Nanobody mutations against an SH3b domain-containing protein

The target is an SH3b domain-containing protein from Saccharopolyspora, possibly just one domain of it: MDEERTAEDGFPAWYRCCGNGVNIRTAPDAGATSVGQLQYDDRVLVTGLSVSGGAYGAHCDSRPSDQWYPVDRGGQTRYVIMTCLERV

The starting nanobody, numbered sequentially along its chain, is: QVQLQESGGGLVQAGGSLRLSCAASGSTDSIIFMGWYRQAPGKEREQVAGILSSGLTLYADSVKGRFTISRDNDTVYLQMNSLKPEDTAVYYCAALLEPSSDPYSSRRYWGQGTQVTVSS

Predicted structure:
């Protein structure tokens, strides 16, 4: 198993969603428009480091945070709360 | 099963330009990203620029407006203009494949690296 190649290599990288109903938003803010949702084990392509944005409460068995991952959705950058994504 | 061949590095004075090329060969059907990373001595490797099969381009903030990524089939090009000494690094081409049913199939493949040196 070649875990080092997939785990260490920066971005873009595949992440998986570890919750259900996780919004895909147009900006890194809980008030921003949701353009879709991720469900448990959905894969999403994260395109860079998390960014600071609007704060959100505990989700996906994690602590509150203000960090959001940028993701690619059909050639457009969208945002998903960091605490509900794990690097594959 | 993907091989990446880089070219175009070298020594250039600040303000100058270089064009890097990276050709992918082998099992290229599943490539969803090709792009460039760089590593300066004593620093971690960082993303520079890349292009996704979706058409999205990615740039590090430090190179926006100076570097341009482009793709022609299985070859990507990085046009580097207005080079600065802080751009000095080994530049690596990389490719990322689509995931498969194998949980470890989302592999990134790397080229051997090409040195870019920008003198002041």
């Amino acid at each position: 198993m070649d875990e080092e190649r997939t785990a260490e290599d920066g971005f873009p990288a595949w992440y998986r969603c570890c919750g259900n109903g996780v919004n895909i938003r147009t900006a890194p803010d809980a008030g921003a428009t949701s353009v879709g949702q991720l469900q448990y084990d959905d894969r999403v392509l994260v395109t860079g480091l998390s960014v600071s944005g609007g704060a959100y409460g505990a989700h996906c068995d994690s602590r509150p945070s203000d960090q959001w991952y940028p993701v690619d959705r059909g050639g457009q950058t969208r945002y998903v709360i960091m605490t509900c994504l794990e690097r594959v | 099963q993907v091989q990446l061949q880089e070219s175009g590095g070298g020594l250039v004075q600040a303000g100058g330009s270089l064009r890097l090329s990276c050709a992918a060969s082998g099992s290229t059907d599943s490539i969803i990203f090709m792009g460039w990373y760089r590593q300066a001595p004593g620093k971690e490797r960082e993303q520079v620029a890349g292009i996704l099969s979706s058409g999205l381009t990615l740039y590090a903030d430090s190179v926006k407006g100076r570097f341009t990524i482009s793709r022609d089939n299985d070859t990507v090009y990085l046009q580097m203009n207005s080079l600065k000494p802080e751009d000095t690094a080994v530049y690596y081409c990389a490719a990322l494949l689509e995931p498969s049913s194998d949980p470890y199939s989302s592999r990134r493949y790397w080229g051997q690296g090409t040195q870019v040196t920008v003198s002041s």

All structures and effects described here come from a prediction model and may not reflect real binding.

1. What is your verdict on Arg107Tyr in the nanobody: tighter, looser or the same predicted binding? About the same. Arg107, in CDR3, has no stable contact with the target, and tyrosine only grazes the target's Arg43 and Val88. Elsewhere, binder Leu56 loses touch with target Gly75. An aromatic ring at the fringe of the interface seems to add little, and the starting sequence remains the template, the best design so far and the one on which the next is built.

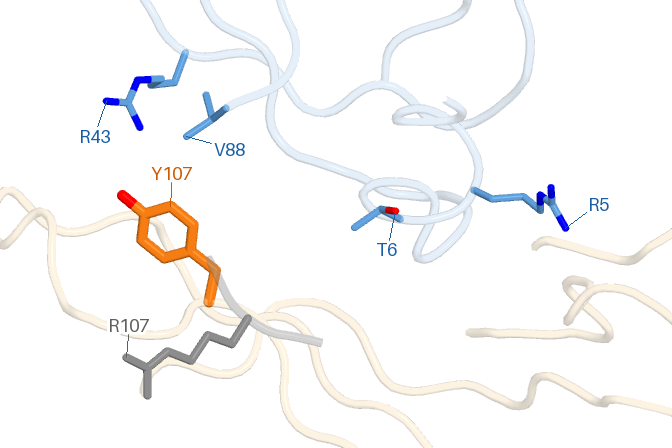
Arg107Tyr near target Arg43 and Val88, with the old side chain in gray, the new one in orange and the target's residues in blue. These views use one predicted model apiece and draw its polar contacts as dashes; only those that persist from model to model count as bonds in the text.

2. Can you tell whether Leu52Ala compromises predicted binding? Yes, it does, severely. Leu52, in CDR2, lies against three target residues: Pro12, Leu45 and Asp72. With alanine there, the nanobody can no longer be placed on the target with confidence. A methyl group is probably too short to fill the space between the nonpolar proline and leucine. The template keeps Leu52.

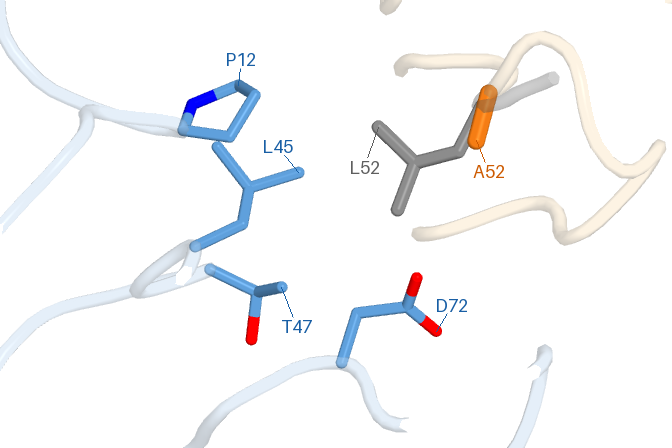
An overlay of Leu52Ala among target Pro12, Leu45, Thr47 and Asp72.

3. Is the target expected to be bound less tightly after Thr28Ile + Thr57Ile + Tyr104Gly? No, more tightly. These positions lie in CDR1, CDR2 and CDR3 respectively, and none touches the target consistently before or after, so contacts do not explain the gain. The loops may settle differently, but no single mutation can be credited from this design. All three enter the template.

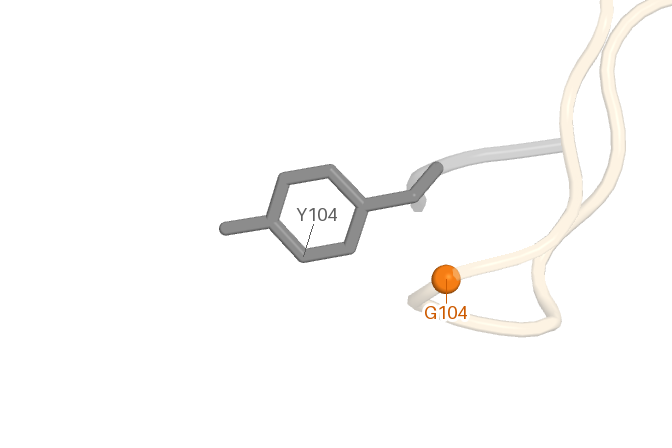
An overlay of Tyr104Gly, with no target residue close enough to draw.

4. What verdict would you give Leu96Arg + Pro99Tyr for modelled binding? Very unfavourable; it falls sharply. In the template's CDR3, Leu96 rests on target Pro12 and Trp14, while Pro99 meets target Trp14 and Arg43. The mutant has no reliable bound pose. Arginine brings a charge to a nonpolar patch and tyrosine puts a large ring in place of a compact one, so either could be responsible. Neither is kept.

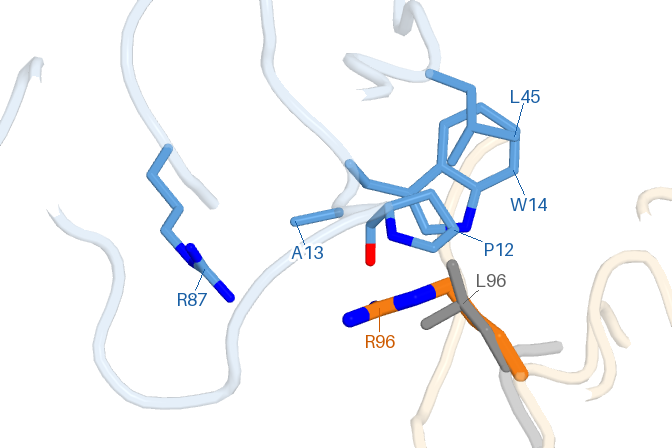
An overlay of Leu96Arg beside target Pro12, Ala13, Trp14, Leu45 and Arg87.

5. Does Pro99Asp + Ser106Gly give tighter, looser or the same predicted binding? Tighter. Asp99 gives up proline's contacts with target Trp14 and Arg43, while Gly106 brushes Trp14, which serine did not. The binder's Glu98 now leans on Trp14, its Gly104 backbone hydrogen-bonds to Arg43, and its Arg108 bonds to the backbone of target Gly10. In exchange, Trp14 loses its contact with binder Leu96 and its hydrogen bond to the binder's Leu97 backbone. Removing a proline and adding a glycine plausibly lets CDR3 refit itself, and both mutations join the template.

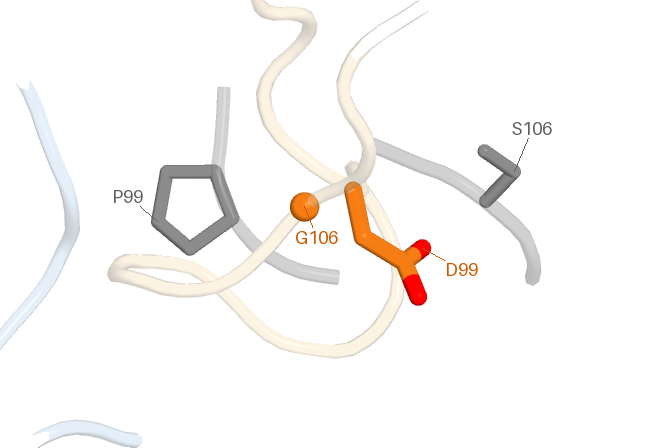
An overlay of Pro99Asp + Ser106Gly, with no target residue near enough to show.

6. Would you say Asp102Glu compromises binding in the model? No, it is essentially intact. Asp102, in CDR3, makes only glancing contact with target Arg43, and the longer glutamate makes no lasting contact at all. Opposite charges can attract, but neither acid forms a steady salt bridge here. The template retains Asp102.

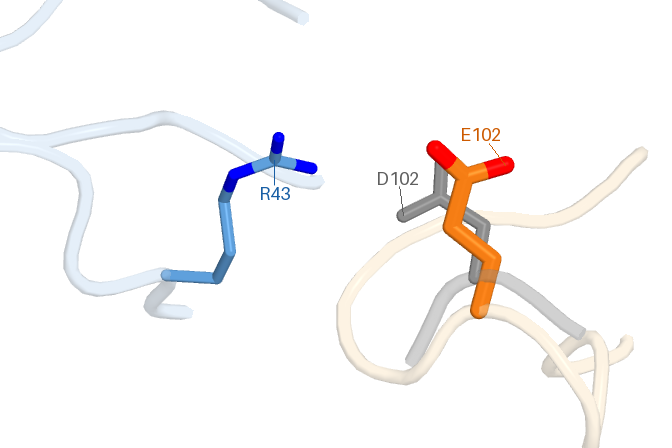
Asp102Glu next to target Arg43.

7. Will the modelled grip on the target be less tight after Gly104Tyr? Yes, less tight. The restored tyrosine lies against target Trp14 and Arg43, but the backbone hydrogen bond from position 104 to Arg43 disappears. Binder Glu98 also leaves Trp14, and binder Arg108 loses a hydrogen bond to the backbone of target Asp9. Glycine probably permits a CDR3 shape worth more than the ring's added contact, which suggests that it also helped in design 3. Gly104 stays.

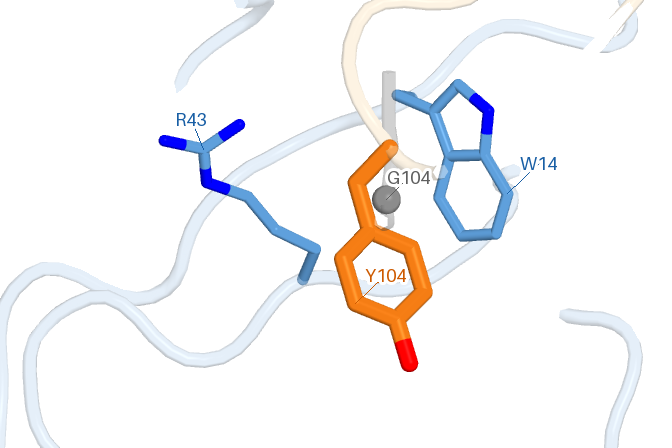
Gly104Tyr with target Trp14 and Arg43.

8. How would you judge Leu52Ala + Ser54His + Leu56Ile for predicted binding? Strongly unfavourable; it drops a long way. All three CDR2 residues meet target Asp72 in the template: Ser54 hydrogen-bonds to it, Leu52 lies between it and target Pro12, and Leu56 between it and target Gly75. The mutant yields no dependable complex. Leu52Ala did the same alone on an earlier template, so this result says little about the other two mutations. The template is unchanged.

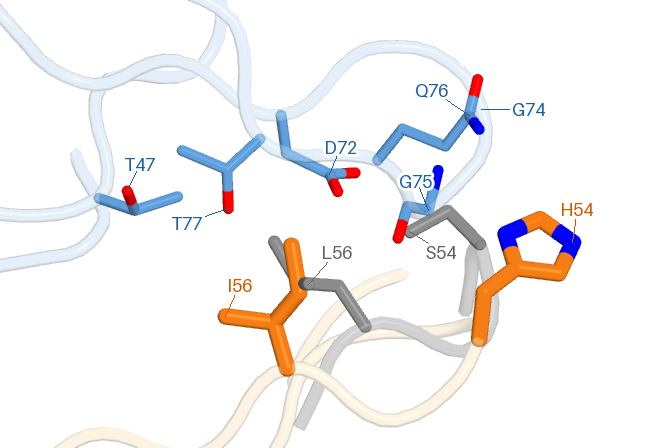
Ser54His and Leu56Ile near target Thr47, Asp72, Gly74, Gly75 and Gln76.

9. Is binding predicted to be tighter, looser or the same with Ile32Val? Tighter. In CDR1, isoleucine and valine both nestle against target Trp14 and Leu45, so the contacts alone do not account for the difference. Valine keeps the branched, nonpolar character with one carbon fewer, and may simply fit this patch more comfortably. Val32 is carried into the template.

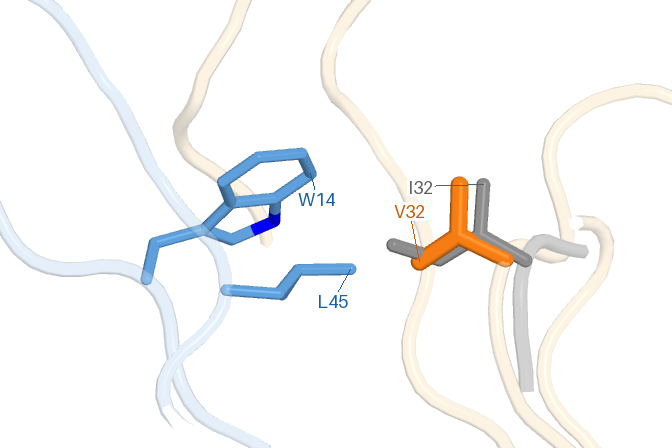
Ile32Val against target Trp14 and Leu45.

10. Does Leu56Ile compromise the computed binding? Yes, it is compromised. Isoleucine keeps this CDR2 position's contacts with target Asp72 and Gly75 and even reaches target Gln76. Further away, however, binder Val32 parts from target Leu45, and the template's salt bridge between binder Arg108 and target Asp9 is lost. Branching next to the backbone may change how the whole nanobody sits. Leu56 is retained.

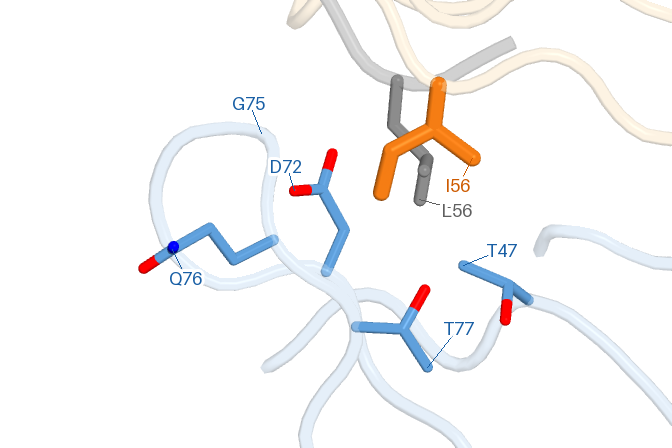
Leu56Ile beside target Thr47, Asp72, Gly75, Gln76 and Thr77.

11. Should we expect the target to be held less tightly after Leu56Gly + Leu58Tyr + Gly104Ser? Yes, much less tightly. All three positions fall out of steady contact: 56 with target Asp72 and Gly75, 58 with target Thr47, and 104 with target Arg43. Binder Val32 and Leu52 both leave target Leu45, and binder Glu98 leaves target Trp14. The binder's Asp99 now touches Trp14 and forms a salt bridge with Arg43, and its Leu97 backbone bonds to Trp14, but these gains evidently cannot replace so much lost packing. The blame cannot be divided among the mutations, and none is kept.

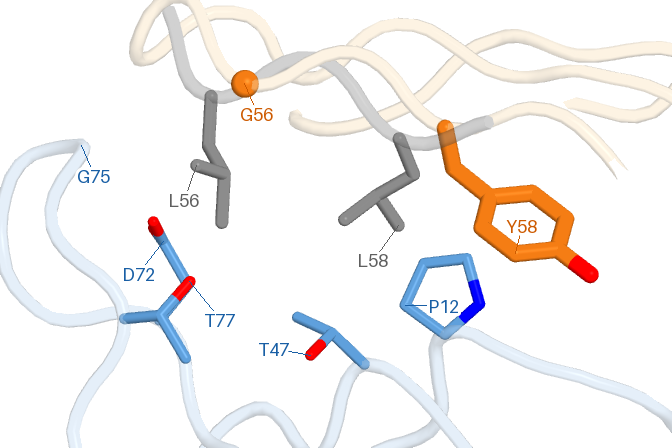
Leu56Gly and Leu58Tyr near target Pro12, Thr47, Asp72, Gly75 and Thr77.

12. What verdict does Phe33Tyr earn for predicted binding? Neutral; it stays about level. Either ring at this CDR1 position sits against target Pro12, a common pairing of aromatic and proline rings. The added hydroxyl gains no hydrogen bond to the target and seems to cost nothing. The template continues with Phe33.

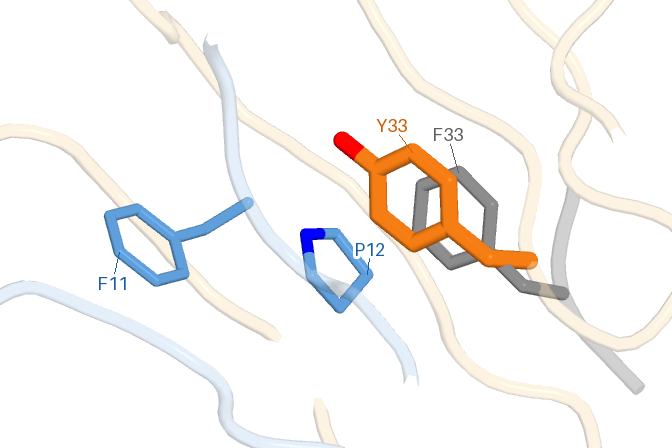
Phe33Tyr alongside target Phe11 and Pro12.

13. Which is it for Leu58Ile + Leu96Tyr + Arg108Asn: tighter, looser or the same modelled binding? Far looser. In the template, Leu58 touches target Thr47 and Leu96 covers target Pro12 and Trp14. Arg108, although close to the like-charged target Arg87, forms a salt bridge with target Asp9 and hydrogen-bonds to the backbone of target Gly10 and Pro12. No credible pose remains after the mutations. Asparagine lacks arginine's reach and charge, and tyrosine may crowd the space at 96, but the causes cannot be separated. All three are dropped.

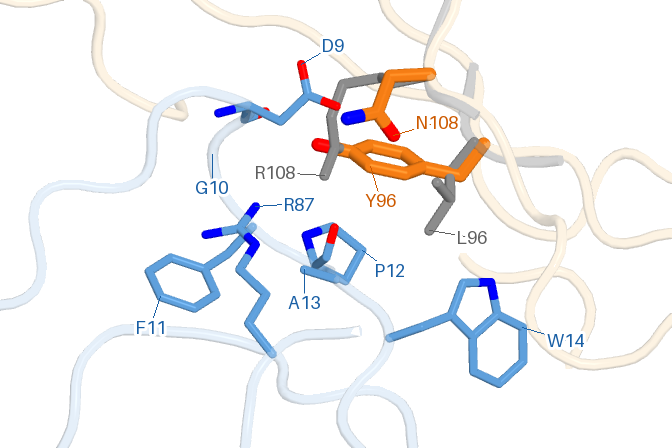
An overlay of Arg108Asn and Leu96Tyr with target Asp9, Gly10, Pro12, Trp14 and Arg87.

14. Can you say if Ser54Asp + Asp102Ser + Ser105Asp compromises expected binding? Yes, badly. Ser54 hydrogen-bonds to target Asp72, whereas in CDR3 Asp102 only skims target Arg43, and Ser105 skims target Trp14, Arg43 and Val88. The mutant's position on the target is too uncertain to read. Replacing a hydroxyl with a negative charge next to Asp72 is a plausible cause, though it is not tested alone. The template stands.

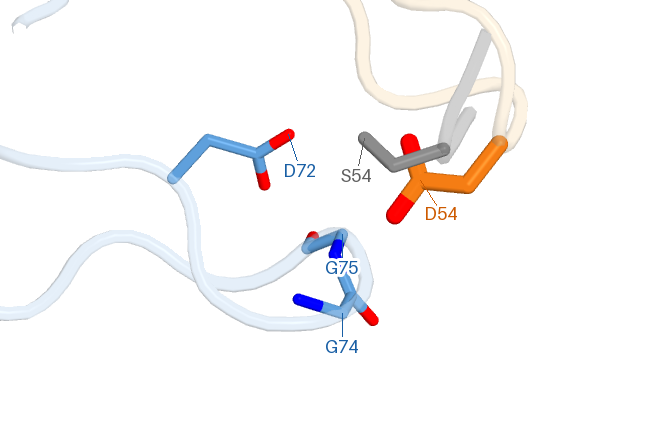
An overlay of Ser54Asp near target Asp72, Gly74 and Gly75.

15. Is the target predicted to be bound less tightly after Leu56Thr? Yes, less tightly. Threonine trades leucine's packing for hydrogen bonds to target Asp72 and the backbone of target Gly75. As with isoleucine here, binder Val32 separates from target Leu45 and binder Arg108 loses its salt bridge to target Asp9. Both replacements branch next to the backbone, one polar and one not, which suggests that leucine's shape is what matters. The template keeps it.

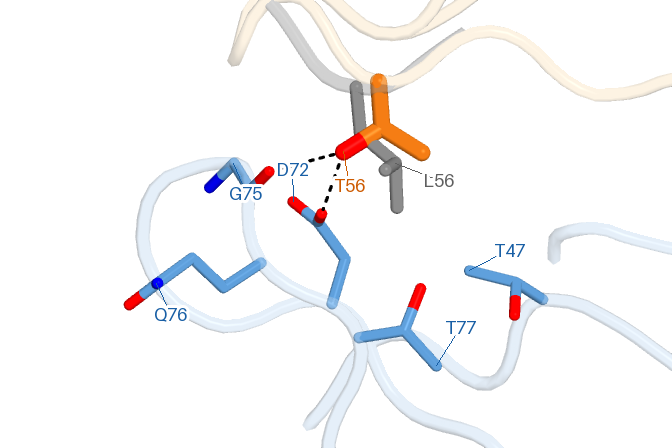
Leu56Thr among target Thr47, Asp72, Gly75, Gln76 and Thr77.

16. What is your verdict on Asp29Ser + Ser30Arg for computed binding? Neutral; it is roughly flat. Neither CDR1 position holds a contact with the target before or after, which probably explains why the shift towards positive charge is tolerated. The salt bridge from binder Arg108 to target Asp9 goes here too, so its loss alone is unlikely to explain the results at position 56. The pair is not adopted.

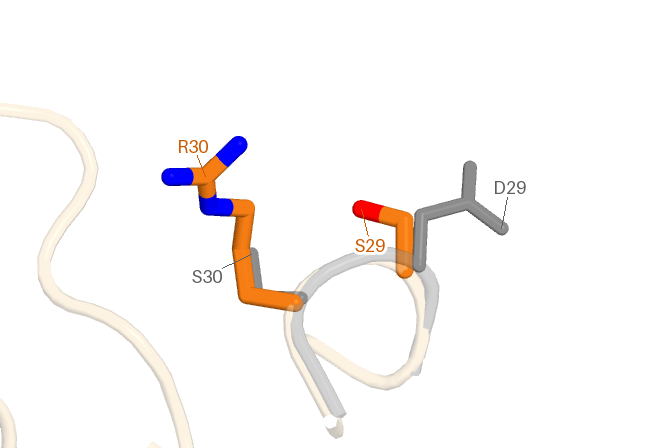
Asp29Ser + Ser30Arg, with no target residue within drawing range.

17. Does Leu52Ser + Glu98Val + Ser105Asp leave predicted binding tighter, looser or the same? Much looser. The template uses Leu52 against target Pro12, Leu45 and Asp72 and Glu98 against target Trp14, with Ser105 only at the margin. The mutant has no trustworthy bound arrangement. A small polar serine at 52 would leave a gap much as alanine presumably does, although the CDR3 mutations may contribute. None is carried forward.

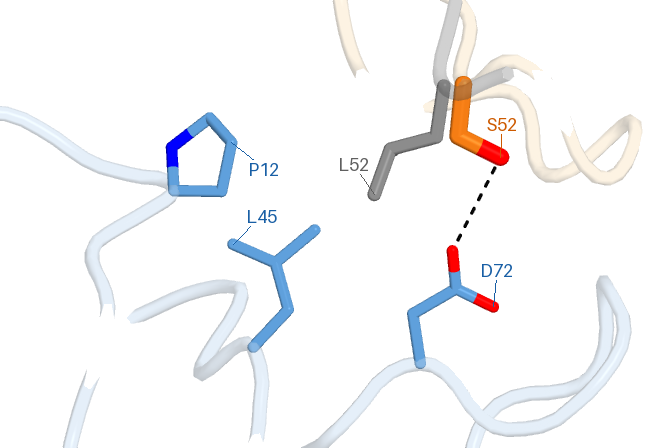
Leu52Ser with target Pro12, Leu45 and Asp72.

18. Do you think Ser54His + Ser105Phe + Gly106Arg compromises modelled binding? Yes, heavily. Histidine touches target Gly74 in place of serine's hydrogen bond to target Asp72, positions 105 and 106 lose their light contacts, and the nanobody shifts on the target. The binder's Val32, Glu98 and Gly104 let go of target Leu45, Trp14 and Arg43 respectively. As in design 11, the binder's Leu97 and Asp99 take up Trp14, and Asp99 forms a salt bridge with Arg43, without rescuing the result. Three larger side chains may be more than the original fit can hold, and the template remains as it was.

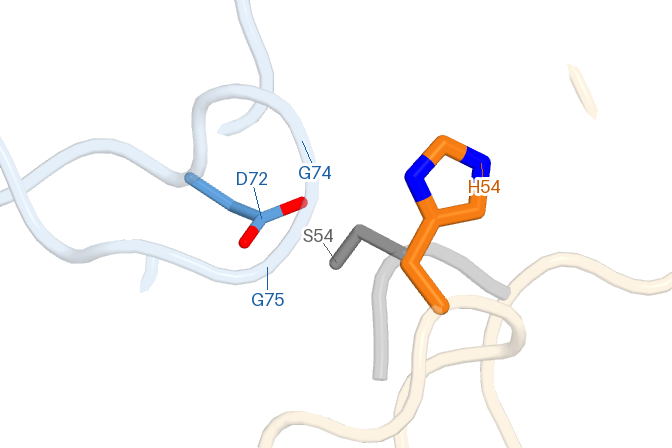
Ser54His near target Asp72, Gly74 and Gly75.

The best overall is design 9, which differs from the start by Thr28Ile + Ile32Val + Thr57Ile + Pro99Asp + Tyr104Gly + Ser106Gly. It is predicted to bind far better than the starting nanobody, with a confidently modelled interface.

Its sequence is: QVQLQESGGGLVQAGGSLRLSCAASGSIDSIVFMGWYRQAPGKEREQVAGILSSGLILYADSVKGRFTISRDNDTVYLQMNSLKPEDTAVYYCAALLEDSSDPGSGRRYWGQGTQVTVSS

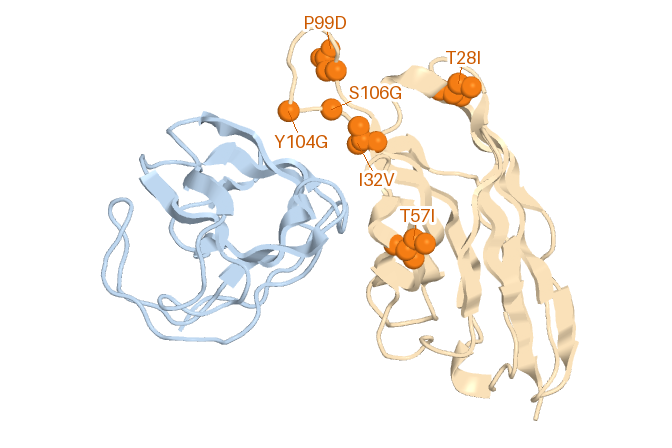
The whole final complex, with the target in pale blue, the binder in pale orange and the side chains that differ from the start as orange spheres.

The predictions favour a binder that covers the target's Pro12, Trp14 and Leu45 with well-fitted nonpolar side chains. That means leucine at binder position 52, valine in preference to isoleucine at 32, and phenylalanine or tyrosine at 33. Leu96 completes this patch, though it is changed only in combinations. Around target Asp72, the favoured CDR2 has a small hydrogen-bonding serine at 54 and leucine at 56, with Leu58 resting on target Thr47.

The target's loop from Asp9 to Pro12 offers backbone hydrogen bonds and a negative charge, both used by binder Arg108. In the binder's framework, Tyr37 and Gln47 bond to the backbone of target Phe11 and Trp110 lies against Asp9, although these three are never varied. In CDR3, the predictions favour glycine at 104, whose backbone bonds to target Arg43, and the Asp99 and Gly106 pair, with which Glu98 reaches target Trp14.

They argue against shrinking Leu52, placing isoleucine or threonine at 56, and restoring tyrosine at 104. Bulky or charged replacements at 54 and 96, and removal of Arg108, also look risky, on the weaker evidence of combined mutations. The changes tried at binder positions 29, 30, 102 and 107 matter little when the rest is left intact. A new hydrogen bond or salt bridge is no sure gain on this target if the existing packing loosens as it forms.